Biochemist: What surface of the target, NADH-quinone oxidoreductase, does this minibinder cover?

Structural biologist: Several strands, a helical patch and a long stretch of loop. Structures and binding changes alike come from computer prediction, not laboratory measurement.

Biochemist: The target sequence is: MTREEVLCDLRKKFKDDIIEVLDKSPKRVYIEIKPESIIQVASYIFKDLKARFNTASGVDTRYHMEILYHFLIEDINLLISLRVKLQKPKLEIDSLSTIFEGANWIEREIHEILGINFKGHPDLRRLLLPDDWPDGVYPLRRDYKEWDKNAIRDRGV

The 92-residue starting binder is: GELEEARKEFEEAIEEMRKKADSEELKEDLDELEKTLEELLELVDEDDEYVIRLLLFMARRMRKMSPKNRIKMARLFRALLRNLLADYYFRQ

Structure prediction before any mutation:
Amino acid sequence: MTREEVLCDLRKKFKDDIIEVLDKSPKRVYIEIKPESIIQVASYIFKDLKARFNTASGVDTRYHMEILYHFLIEDINLLISLRVKLQKPKLEIDSLSTIFEGANWIEREIHEILGINFKGHPDLRRLLLPDDWPDGVYPLRRDYKEWDKNAIRDRGV
Amino acid sequence: GELEEARKEFEEAIEEMRKKADSEELKEDLDELEKTLEELLELVDEDDEYVIRLLLFMARRMRKMSPKNRIKMARLFRALLRNLLADYYFRQ
């Protein structure tokens, strides 16, 4: 399939799941989807379009938690970035680990640093945080206070 | 400026911990952390207050970390930097 055929196919198959498509460049497209559609859309991209999973990232914005999942369709050199926005305070999404093993570790990382709950993940037990780290405290969240003031004051202002 | 000062503080903390490292596993984790830092800094603006504060936090925490938690701390910090690296790299 060509790049345009892939995009046309995704828009048609997932019309009710896609919120926005941002066609950034010949090699990059961003597709925002409803969080509840993550398994359907990611499964199609991974299994049917035979994309390779590269990585994922999370960010805590003022209004929502955001996750990007990055897939590469090697044959056409197209990077598809699936974006989901999780409305606070409900920070849950189905785990992609049920589709492919490559999601397992990265979802554990994101869970620990941002507090996103990956439903159905086989092992979200603490991996990275020290044993004495407080429960419910996530180092990349906006409400993590140590970053806002201590760093600036420690520089001798 | 401020980013360069924060970079120096964190890199010095990494080097101090490397000198104290008594396992190859910790040394390898510190190498991976430093690689991830270098990659992130190629994408960061000089006035990125978020990254500046993060680097200073990590430097302070690393210097105070007990020996039993050093490997976990290095891996946690790499995960923080890796997450930001992915976000900055793929957002354009």

Each step mutates the template, the best design so far. What do G1E and R82M do?

Structural biologist: The pair is predicted to be strongly deleterious. Binder R82, on helix 4, forms a salt bridge with target E109, touches I106, and hydrogen-bonds to T55 and the A56 backbone, whereas binder G1 has no lasting contact. Losing the arginine is the likelier cause, though the mutant cannot be placed reliably.

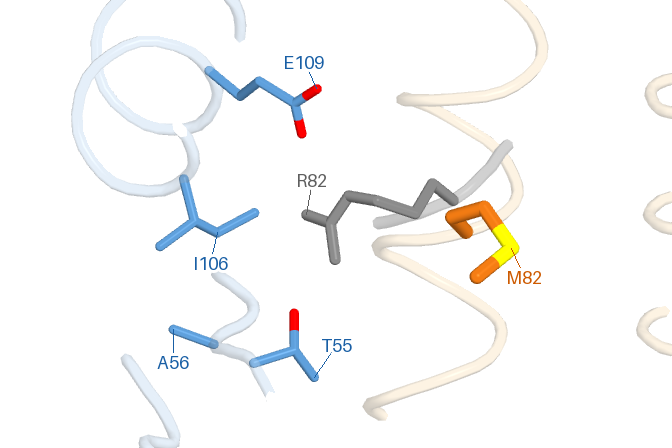
R82M with target T55, A56, I106 and E109; close-ups show old side chains in gray, new ones in orange and target residues in blue. In every panel, a dashed line is a polar contact in that particular model; the description keeps to bonds found in a majority of the models.

Biochemist: What about R61M and K72N?

Structural biologist: That variant is predicted to bind worse. M61 only grazes target W133, where arginine rests. The shorter, uncharged N72 loses lysine's salt bridge to target D131 and its hydrogen bond to the L129 backbone.

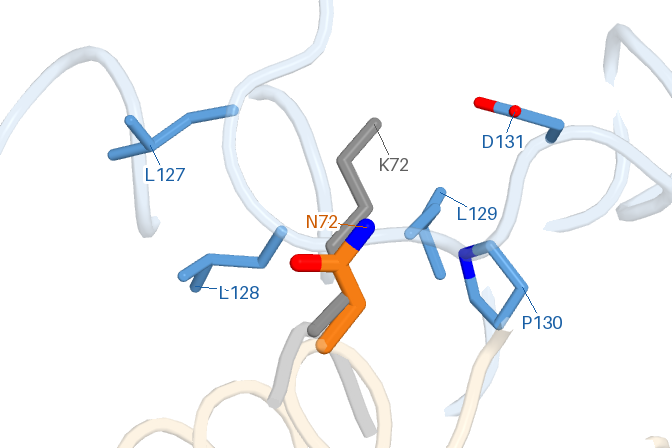
K72N beside target L128, L129, P130 and D131.

Biochemist: And D87Y with F90Y?

Structural biologist: Together they are predicted to stabilize the complex, and both enter the template. D87 hardly reaches the target, but the larger Y87 lies against its strand residues V59, E66 and L68. Y90 keeps phenylalanine's contacts, including target H70 and L79. The binder also shifts: its Y50 and L84 gain contacts with target L140, while its R82 loses hydrogen bonds, so the credit is hard to assign.

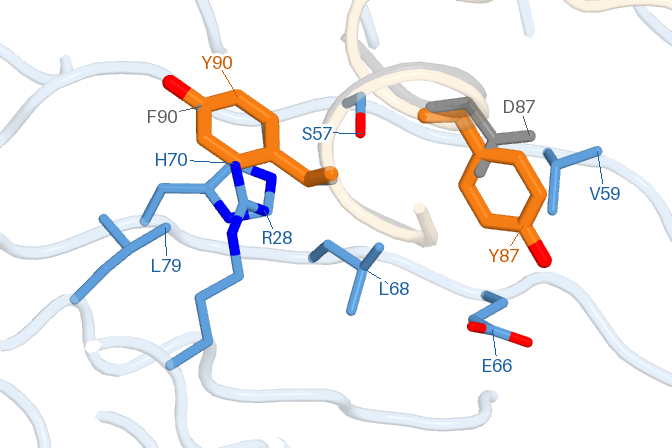
D87Y and F90Y with target V59, E66, L68, H70 and L79.

Biochemist: How do R53Q and N83Q fare?

Structural biologist: The result is expected to be a weaker binder. Q53 removes a positive charge near target R142 and touches W147. Q83 retains asparagine's contacts with target S57, G58 and I113, adding L140 and a hydrogen bond to E109. These contacts do not explain the decline.

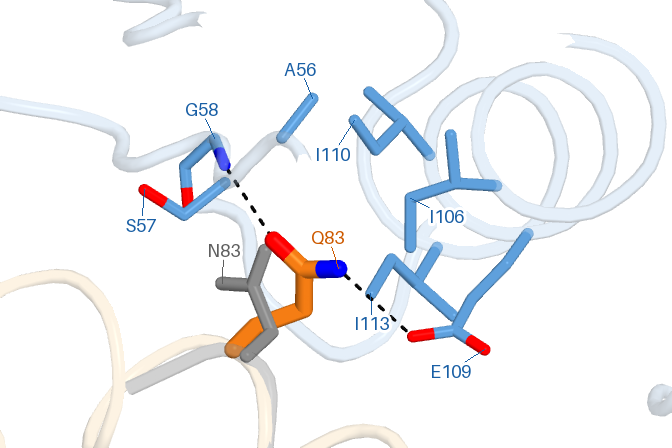
N83Q among target S57, G58, E109 and I113.

Biochemist: What happens with L76F, A86T and Y90F?

Structural biologist: This step is predicted to be neutral, so the template stays. F76 keeps leucine's target partners L128, L129 and W133 and adds E112, I113 and P139. T86 settles against target S57, while F90 trades a backbone hydrogen bond to target R28 for packing. Extra contact brings no net gain here.

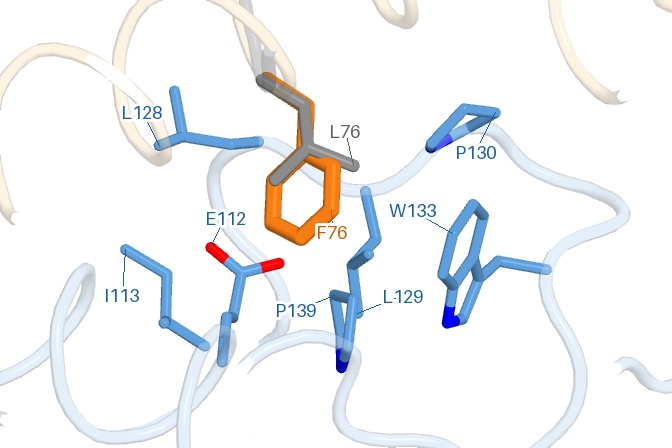
L76F with target E112, I113, L128, L129, W133 and P139.

Biochemist: Suppose L76F comes with R60P and N69Q?

Structural biologist: By the model, that design is less likely to bind. F76 again broadens its contacts, and Q69 moves its hydrogen bonding from target D132 to D131. But P60 gives up a salt bridge to target D148, and proline may also distort the binder's helix 3.

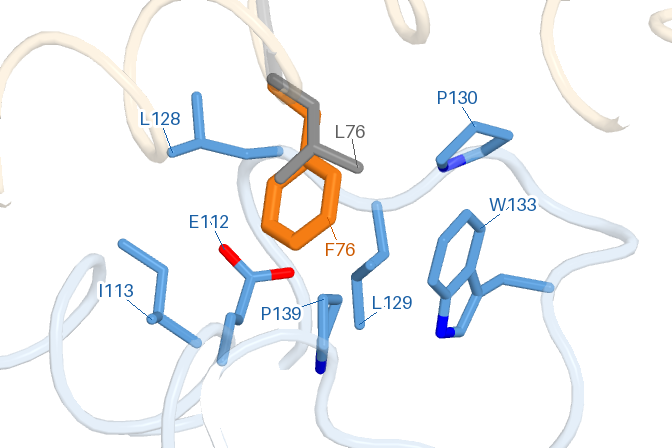
L76F near target E112, L128, L129, W133 and P139.

Biochemist: And R60E with N69Q and L76F?

Structural biologist: This is also predicted to bind worse than the template. Q69 and F76 sit much as before, and E60 likewise loses target D148. Glutamate suits helices, so losing arginine is a more general explanation than helix distortion, although N69Q could contribute both times.

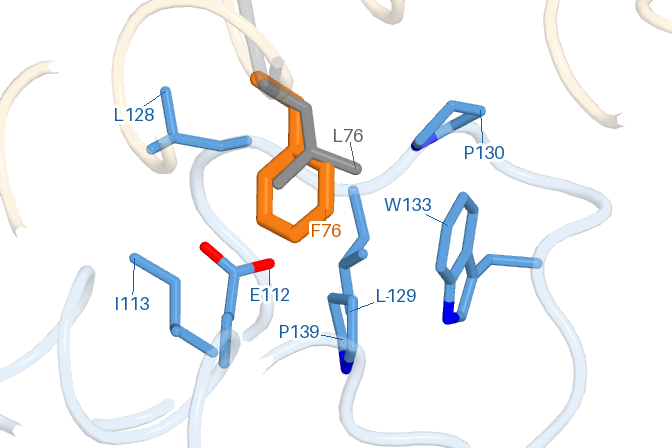
L76F near target I113, L128, L129, W133 and P139.

Biochemist: What of R61W, L76F and L80V?

Structural biologist: They are predicted to be beneficial and carry forward together. W61 extends arginine's contact with target W133 to P134. F76 spans target helix residues E112 and I113 and loop residues including P130, W133 and P139. V80 keeps target I113 and P139 and adds L140. Aromatic rings suit this proline-rich loop, and the smaller valine may make room for phenylalanine.

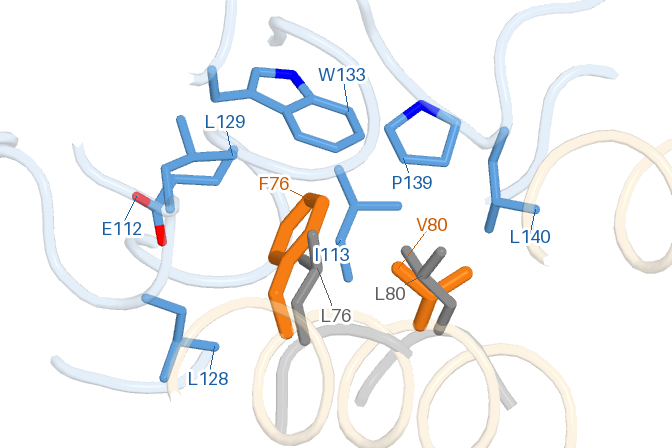
L76F and L80V with target I113, L128, W133, P139 and L140.

Biochemist: How about L54V, W61Y and V80I?

Structural biologist: The combination is predicted to destabilize the complex. V54 loses target P139 and Y61 loses target P134, while I80 keeps valine's partners. Binder M65 and S66 also lose contacts with the target loop, suggesting a looser fit there.

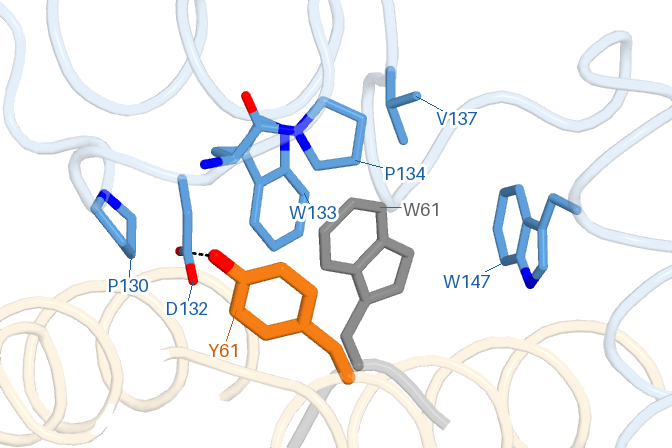
W61Y beside target P130, D132, W133 and P134.

Biochemist: And L54A with A86T?

Structural biologist: This is expected to be a stronger binder, and it becomes the template. A54 merely brushes target P139 and L140, which leucine presses against. T86 sits more fully on target S57, and binder Q92 gains target L22 and Y30. Less bulk at 54 might let the binder settle, but neither mutation is tested alone.

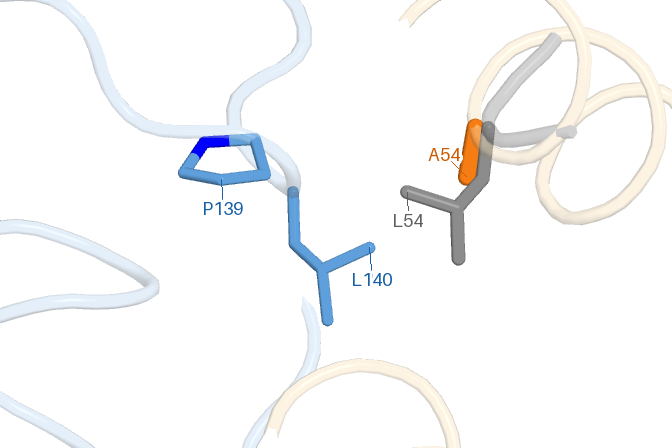
L54A opposite target P139 and L140.

Biochemist: What do E49N and R53A change?

Structural biologist: Predicted binding is about the same, and neither is kept. N49 loses only a glancing contact with target R62. R53's hydrogen bond to the target R141 backbone gives way to one from A53's backbone to target Y144. Both original side chains seem dispensable.

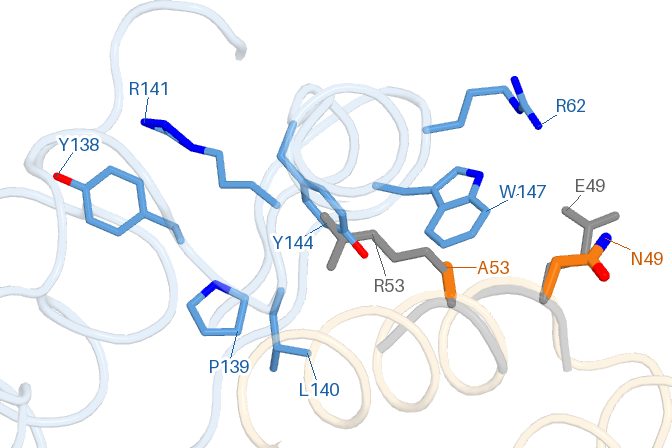
E49N and R53A with target R62, R141 and Y144.

Biochemist: And M65A with N69Q?

Structural biologist: They are predicted to be neutral, leaving the template unchanged. A65 loses methionine's packing against target P130 and W133, but binder M73 picks up both, perhaps compensating. Q69 stays on target P130 through D132, exchanging a hydrogen bond to D132 for one to D131.

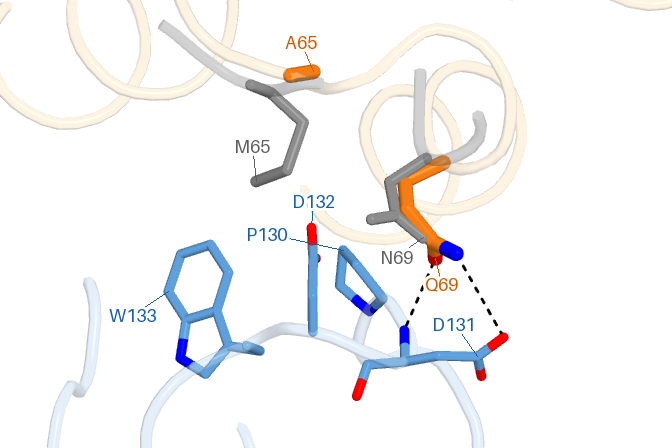
M65A and N69Q with target P130, D131, D132 and W133.

Biochemist: What follows from Y50M and A79L?

Structural biologist: The model makes this variant less likely to bind. Binder Y50 nestles among target V59, D60, L140 and R142, hydrogen-bonding to the D60 and L140 backbones. Methionine, lacking the ring and hydroxyl, keeps only V59. L79 meets target E109 and L128 more fully than alanine does, apparently without compensating.

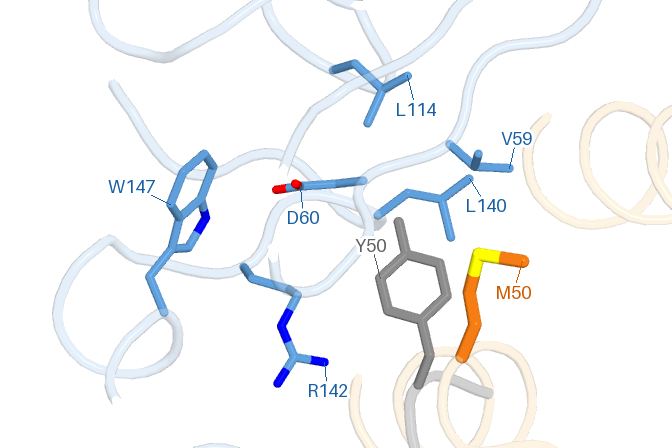
Y50M among target V59, D60, L140 and R142.

Biochemist: What about R53L and L84E?

Structural biologist: They are predicted to destabilize the complex greatly. L53 swaps the hydrogen bond to target R141 for packing against W147 and I152. E84 leaves target L140 for a salt bridge with R155. The binder shifts, and its Y50 loses target V59 and D60. Placing a charge at a hydrophobic contact may be the trouble.

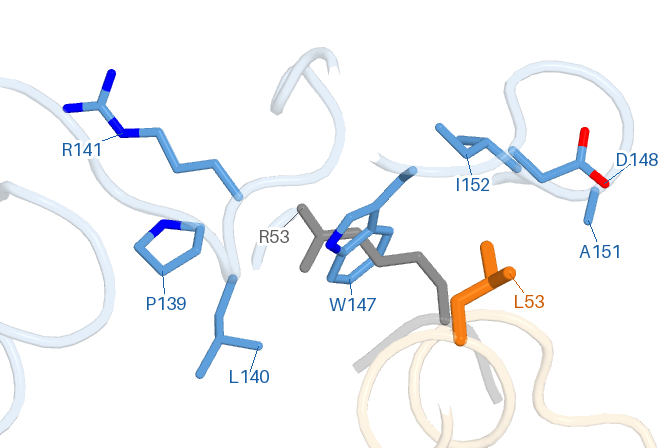
R53L with target R141, W147 and I152.

Biochemist: How do A54V, W61F and V80I compare?

Structural biologist: That design is expected to be a weaker binder. V54 rests on target L140, while F61 and I80 keep their predecessors' partners. Binder N83 loses target I113. Crowding is possible, but the contacts give no clear explanation.

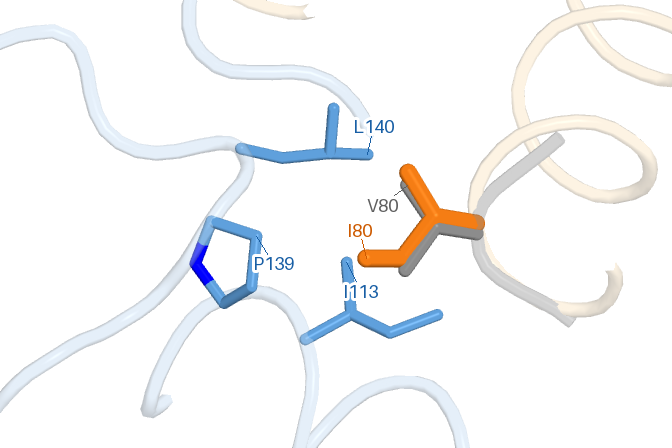
V80I against target I113, P139 and L140.

Biochemist: And R60K, V80M and Y87R?

Structural biologist: This variant is predicted to bind far worse. K60 preserves the template's salt bridge, now with target E146, and M80 keeps valine's partners. R87 still touches target V59 and forms a salt bridge with E66, but loses tyrosine's packing against E66 and L68. Charge pairing may be a poor substitute for the ring, though extra length at 80 could also matter.

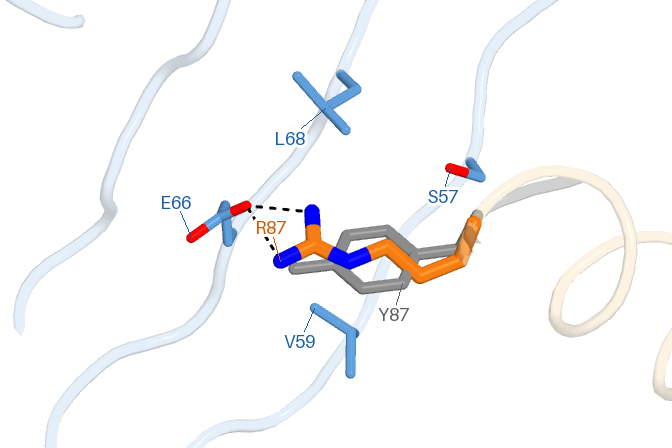
Y87R with target S57, V59, E66 and L68.

Biochemist: Which design ranks highest overall?

Structural biologist: The template carrying L54A, R61W, L76F, L80V, A86T, D87Y and F90Y, which is predicted to bind far better than the start. Its sequence is: GELEEARKEFEEAIEEMRKKADSEELKEDLDELEKTLEELLELVDEDDEYVIRALLFMARWMRKMSPKNRIKMARFFRAVLRNLLTYYYYRQ

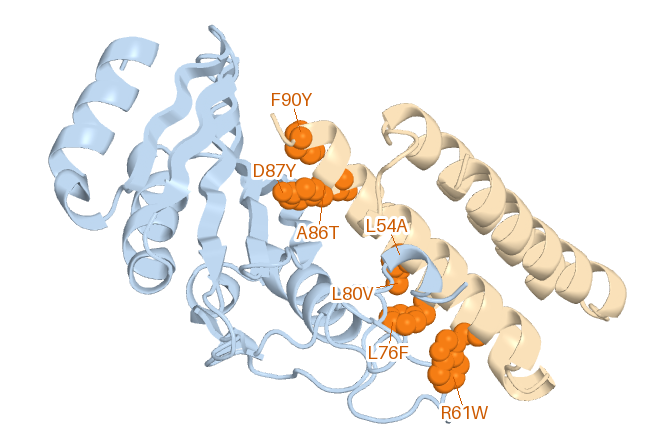
The final complex, with the target pale blue, the binder pale orange and side chains differing from the start as orange spheres.

Biochemist: So what does this target want from a binder?

Structural biologist: The predictions favor aromatic and hydrophobic packing from helices 3 and 4, though grouped mutations leave individual roles inferred. Binder Y87 and Y90 cover the target's strands, and binder Y50 links target V59 and D60 to L140. Binder F57, W61 and F76 gather around target W133 and its neighboring prolines. Near target P139 and L140, the favored binder has small side chains at 54 and 80 and leucine at 84.

For polar contacts, the predictions favor positive binder residues R60, K72 and R82 facing target E146, D131 and E109, respectively, with binder N83 and T86 at target S57. Binder positions 49, 53 and 65 appear more tolerant. The combinations to avoid remove those salt bridges, strip the rings from 50 or 87, enlarge 54 and 80, or put a negative charge at 84.